# Mutating a helical minibinder against an Omp19 domain protein

The target was the alkaline proteinase inhibitor/outer membrane lipoprotein Omp19 domain-containing protein from Aquibium oceanicum: MAGTQLSAPESPAAAPETAAVADPDRFELQLVGVDGECRIERGAVEASGSHDLLLDPRCAALYPALAQASTWHDRADGGVSLASASGEPVVVFAVADGLDFESIEPASPIITLKSAD

The starting design was a three-helix minibinder of 79 residues: SLEDRLAEAAARYFIENASPNNVYKYMKYAGEYLRAYLRRRGFGEGERRRIVRIVLRRAMMEFWAVMRELARRRAARAQ

The two are predicted to dock like this:
Amino acid sequence: MAGTQLSAPESPAAAPETAAVADPDRFELQLVGVDGECRIERGAVEASGSHDLLLDPRCAALYPALAQASTWHDRADGGVSLASASGEPVVVFAVADGLDFESIEPASPIITLKSAD
Amino acid sequence: SLEDRLAEAAARYFIENASPNNVYKYMKYAGEYLRAYLRRRGFGEGERRRIVRIVLRRAMMEFWAVMRELARRRAARAQ
């Protein structure tokens, strides 16, 4: 079959090292089919594996449940959970087409995170 | 398989160079790199997107599994 070799990707030469230096991860949050976006930031990881979550107030204007979200959790399946201070999930995302996350909870509306950096 | 090899390479890349604080920047870059790589290899756009998604999901799963294991070992030593 097409067992054409593909070498493992070479280490990227520049961007990740530069991007890793200082800034928190920044994303634009959007609802599919709705105009507008808002900025969110993931802070540094705590020992527990969660991060502070900083939300532009416009996020709650777009999706009111986000008023309850204050923590970011990196999921074992590679996705992301935005949760309340008590750990109650508000939105759960899965890795989508490489650069974005798409919500899987709620099933509707579909919410996306796109890297802003 | 190709997907297996790419996922193993991406995971190794993240594990060796990233941390929980910056891994999503690495994911972004790896995705861009993989798309270009697959395009050069002649894959169609839909197939490239599918492969990149599968590869990055697996690589991120493996990265977090390693991070979780390291945390577990740290906690056990503290006990």

The site had two parts. Helix 1 and part of helix 2 of the binder lay along the target's proline-rich N-terminal stretch. Helices 2 and 3 covered a strand surface that included target F27, W72, D74, V95 and F101, bordered by loops carrying D77 and D97. All structures and binding effects described here were computed, not measured.

## M27A

Binder M27, in helix 2, rested against target F101. Cutting it back to alanine was expected to lower affinity for the target, so the starting design stayed the running best. No reliable bound arrangement emerged for this candidate. Alanine was probably too short to cover the phenylalanine ring.

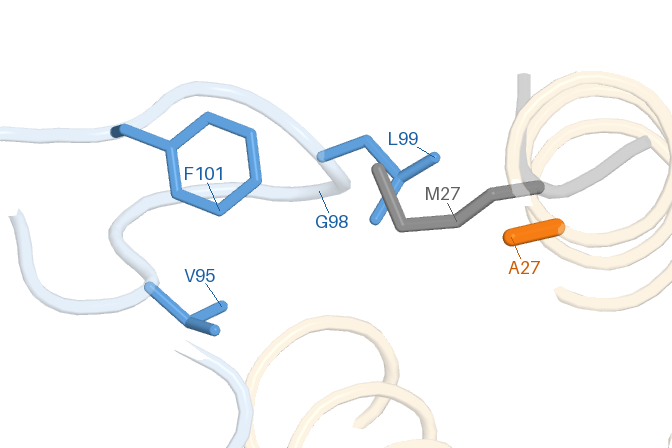
M27A near target V95, G98, L99 and F101, with the old side chain gray, the new one orange and target residues blue. The close-ups each come from a single predicted structure, whose polar contacts are dashed; the text goes by what most predictions agree on, which may be fewer bonds.

## N21R

Binder N21, in the loop before helix 2, touched target A44 and hydrogen-bonded to the backbone of V45, while its own backbone bonded to R42. As a variant of the running best, N21R was predicted to be a much stronger binder, and it was carried forward.

The arginine kept the backbone bond to target R42, lay against P24 and formed a salt bridge with D25. The binder also shifted: its M27 reached target V95 and its K28 paired with D117, while its P20 and Y24 lost contact with R42. The new charge pair and the reseating may both have contributed.

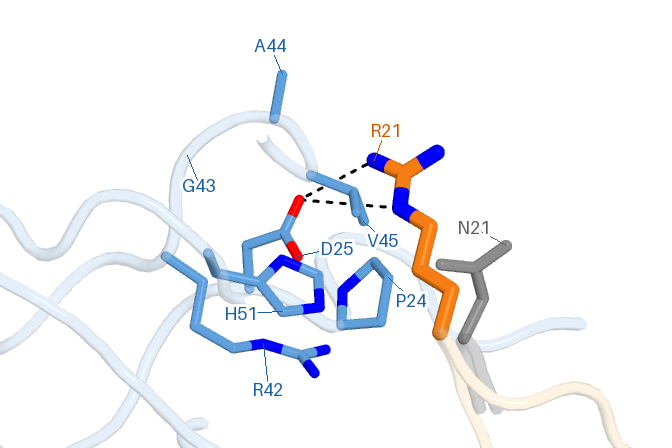
N21R with target P24, D25, R42, A44 and V45.

## R53L

Binder R53, in helix 3, leaned on target A96. The way I see it, R53L was a predicted loss for binding, and it was dropped. Leucine touched both target V95 and A96, but the added nonpolar contact apparently could not make up for removing a positive charge near D97.

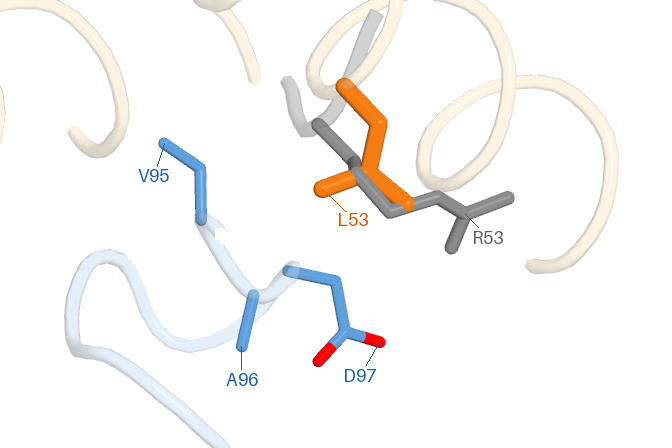
R53L beside target V95, A96 and D97.

## R53D

This candidate swapped the same arginine, next to target A96, for aspartate. The mutation was expected to lower affinity sharply, and R53 stayed. The complex could not be modelled with confidence. Arginine ranking above leucine, and leucine above aspartate, suggested that this acidic loop preferred a positive neighbor and repelled a negative one.

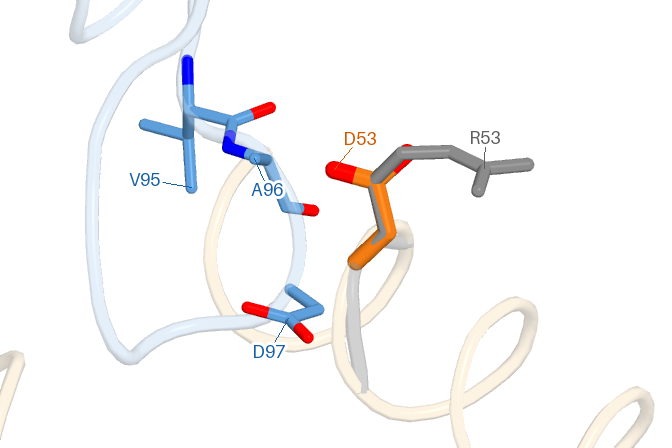
R53D laid onto the earlier design's pose, with target V95, A96 and D97.

## R57F

Binder R57, in helix 3, lay along target V95 and hydrogen-bonded to its backbone. The R57F variant was predicted to be a far weaker binder than the running best and was set aside. It gave no trustworthy docked structure. A rigid ring presumably could not replace a long, flexible side chain that delivered a hydrogen bond donor to the strand.

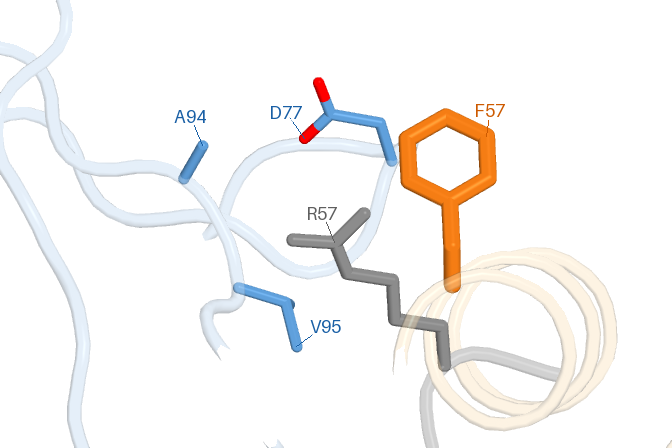
R57F with target D77, A94 and V95.

## L34F

Binder L34, in helix 2, had touched target P9 at the start but made no consistent contact in the running best. I read L34F as a predicted gain for binding, and it joined N21R in the running best.

The ring only grazed target E10 and P12. Helix 1, however, picked up contacts: binder R5 paired with target E10, L6 touched E10, and Y13 bonded to the backbone of target A13. The larger side chain may have helped seat the N-terminal stretch indirectly.

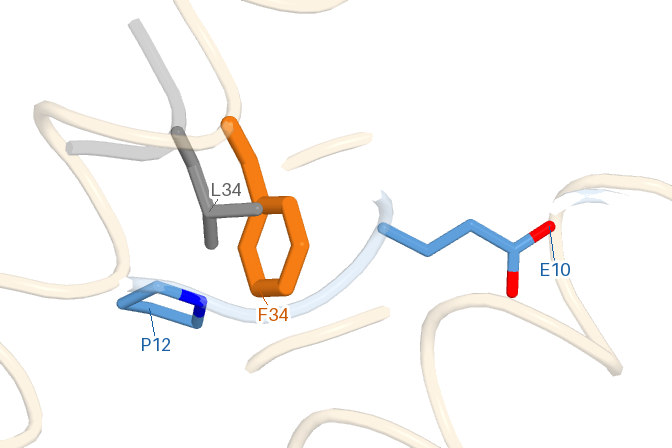
L34F near target E10 and P12.

## Y24H

Binder Y24, in helix 2, nestled among target F27, W72, D74, V80 and F101 and hydrogen-bonded to D74. Y24H was expected to reduce affinity, so tyrosine was kept. Of those partners, histidine retained only F27. The pocket seemed to need a larger ring, with a hydroxyl that could reach the aspartate.

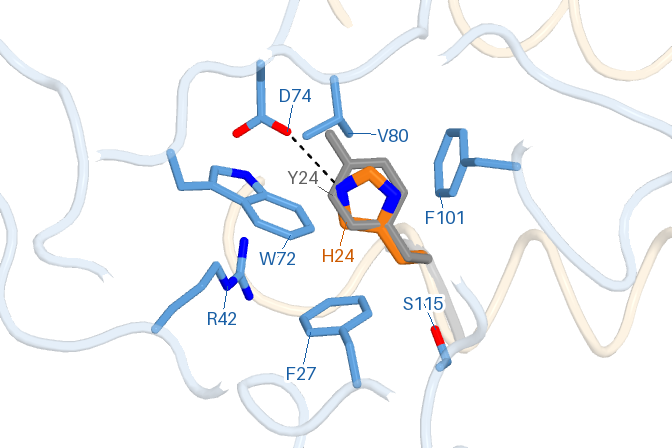
Y24H among target F27, W72, D74, V80 and F101.

## L56I

Binder L56, in helix 3, sat against target V95. The L56I variant came out as a stronger predicted binder and became the running best.

Isoleucine touched both target V95 and G98, so its branching perhaps fitted this shallow surface better. Elsewhere, binder A9 gained a backbone hydrogen bond to target S11, Y33 bonded to the backbone of E10, and K28 settled on L99. Binder R5 and L6 let go of E10, and K28 lost a bond to the S115 backbone, so the benefit may not have been purely local.

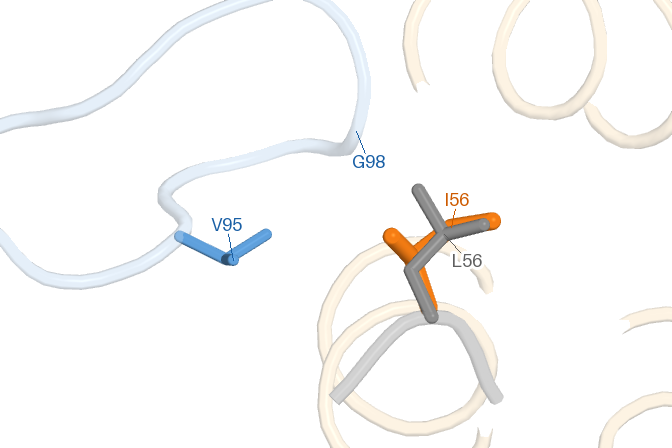
L56I against target V95 and G98.

## R49T

Binder R49, in helix 3, formed a salt bridge with target D97. To my eye R49T was a loss for modelled binding, and it was not kept. Threonine still touched D97 but had no charge to offer. Binder R53 paired with the aspartate instead, which apparently did not compensate.

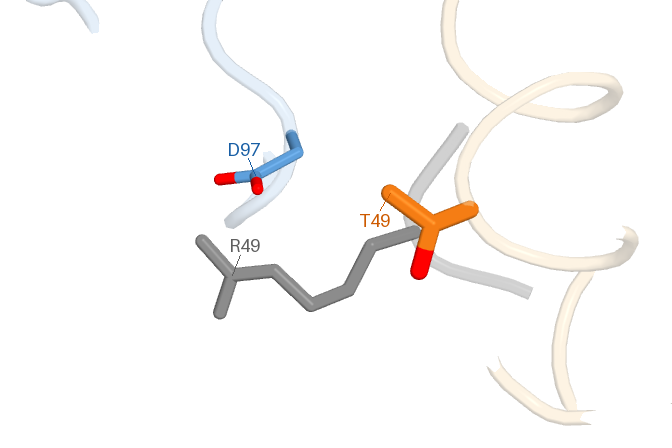
R49T next to target D97.

## Y33F

Binder Y33, in helix 2, lay on target S11 and P12 and hydrogen-bonded to the backbone of E10. Y33F was expected to leave affinity essentially intact, and the running best kept its tyrosine. Phenylalanine lost the bond but covered E10, S11 and P12, while binder R5 and L6 returned to E10. The ring seemed to matter more than the hydroxyl.

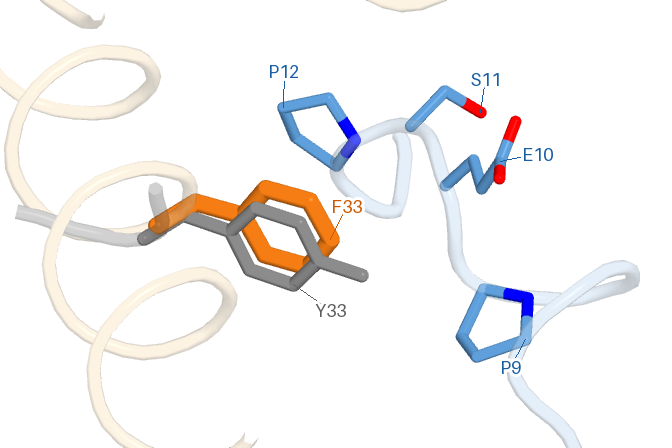
Y33F along target P9, E10, S11 and P12.

## M61R

Binder M61, in helix 3, rested on target D77. Compared with the running best, M61R was a weaker binder by prediction and was discarded. Arginine touched D77 without forming a salt bridge, so the charge may have paid a desolvation cost for little return. The contacts gave no firmer explanation.

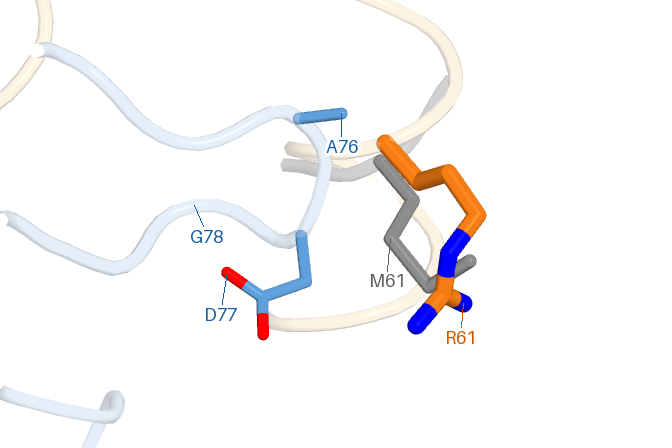
M61R beside target A76, D77 and G78.

## R35A

Binder R35, in helix 2, also formed a salt bridge with target D97. As I see it, R35A was a predicted setback for binding, and the arginine stayed. Alanine made no lasting contact, and binder K28 and I56 came away from target L99 and G98, although R53 again paired with D97. R35 probably helped hold this loop in place.

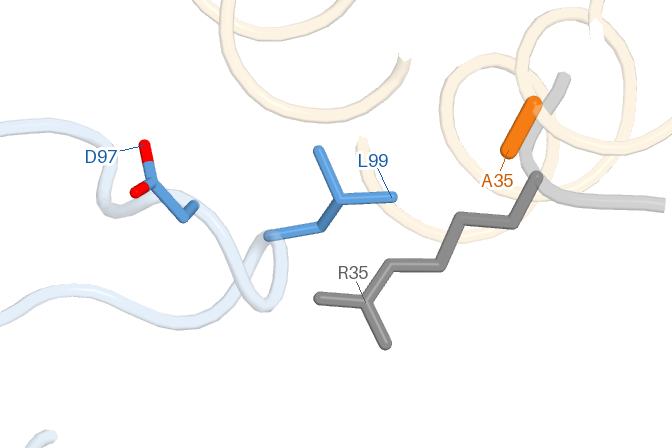
R35A with target D97 and L99.

## R41K

Binder R41, late in helix 2, touched target Q5. R41K was expected to leave affinity about where it was, so the running best did not change. Lysine found no stable partner, suggesting that this peripheral contact contributed little.

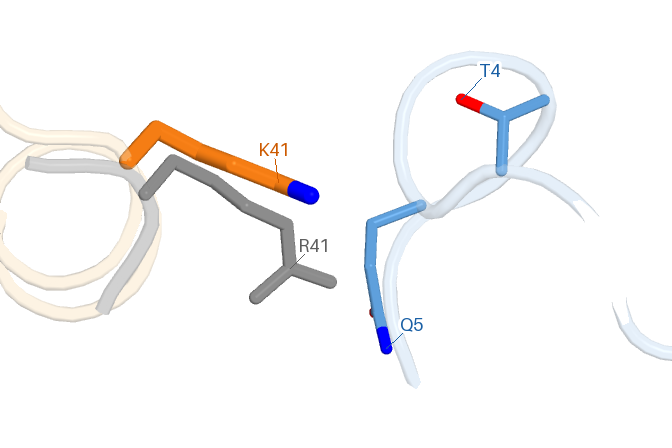
R41K near target T4 and Q5.

## R57H

This candidate put histidine in place of binder R57, which lay on target V95 and bonded to its backbone. It was predicted to bind far more weakly than the running best and was rejected. Histidine lost V95 and only brushed D77. As with phenylalanine, a ring seemed unable to match arginine's reach, even a ring able to donate a hydrogen bond.

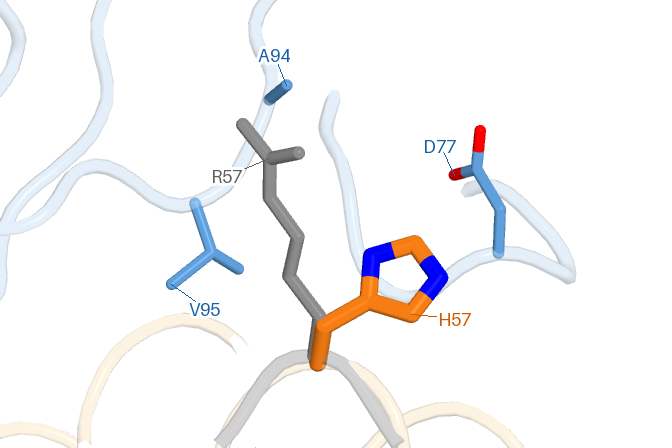
R57H with target D77, A94 and V95.

## N22H

Binder N22, at the start of helix 2, only skimmed target P24. I would call N22H a non-event for predicted binding, and it was not carried forward. Histidine settled against P24 and binder K25 reached target V21, but these contacts at the rim apparently added little.

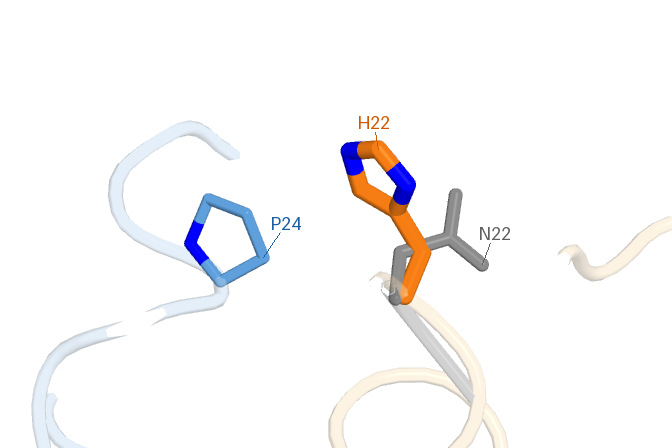
N22H beside target P24.

## G31F

Binder G31, in helix 2, made glancing contact with target G98 and L99. G31F was expected to cut affinity severely, so glycine remained. The ring pressed on target D97 and G98, while binder Y24 lost target F27 and binder K25 lost P24. The bulk probably wedged helix 2 away from the surface.

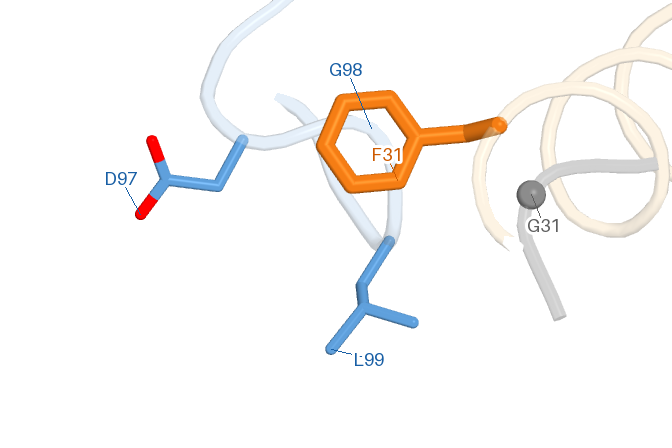
G31F against target D97, G98 and L99.

## What this target wants from a binder

The best design overall combined N21R, L34F and L56I. It had a confidently modelled interface and was predicted to bind far better than the start: SLEDRLAEAAARYFIENASPRNVYKYMKYAGEYFRAYLRRRGFGEGERRRIVRIVIRRAMMEFWAVMRELARRRAARAQ

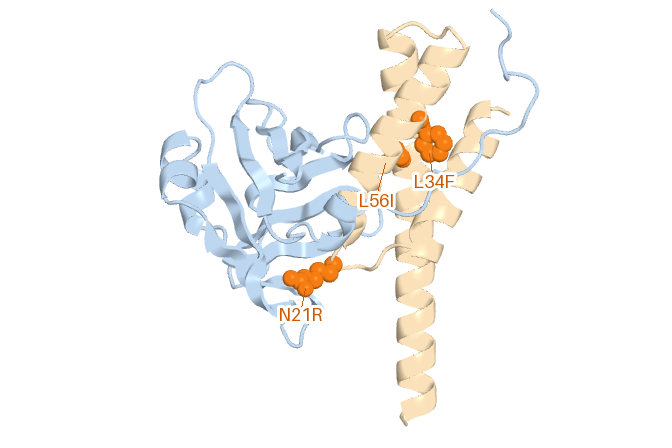
The final complex, with the target pale blue, the binder pale orange and side chains that differ from the start as orange spheres.

On the strand surface, the predictions favored tyrosine at binder position 24 for the pocket around target W72 and D74, and methionine over alanine at 27 to cover F101. Target V95 was best served by isoleucine at binder position 56 and by arginine at 57, which could reach its backbone.

Around the acidic loops, they favored arginine at binder position 21, paired with target D25, and arginines at 35, 49 and 53 around D97. Charge needed the right placement, since methionine outdid arginine at binder position 61 despite the nearby target D77.

Along the proline-rich stretch, they favored phenylalanine at binder position 34 and accepted either tyrosine or phenylalanine at 33. Binder positions 22 and 41 tolerated the swaps tried. The changes most clearly disfavored were an acid at 53, a ring at 57 and bulk at 31, where the target's G98 loop appeared to need the room that glycine left.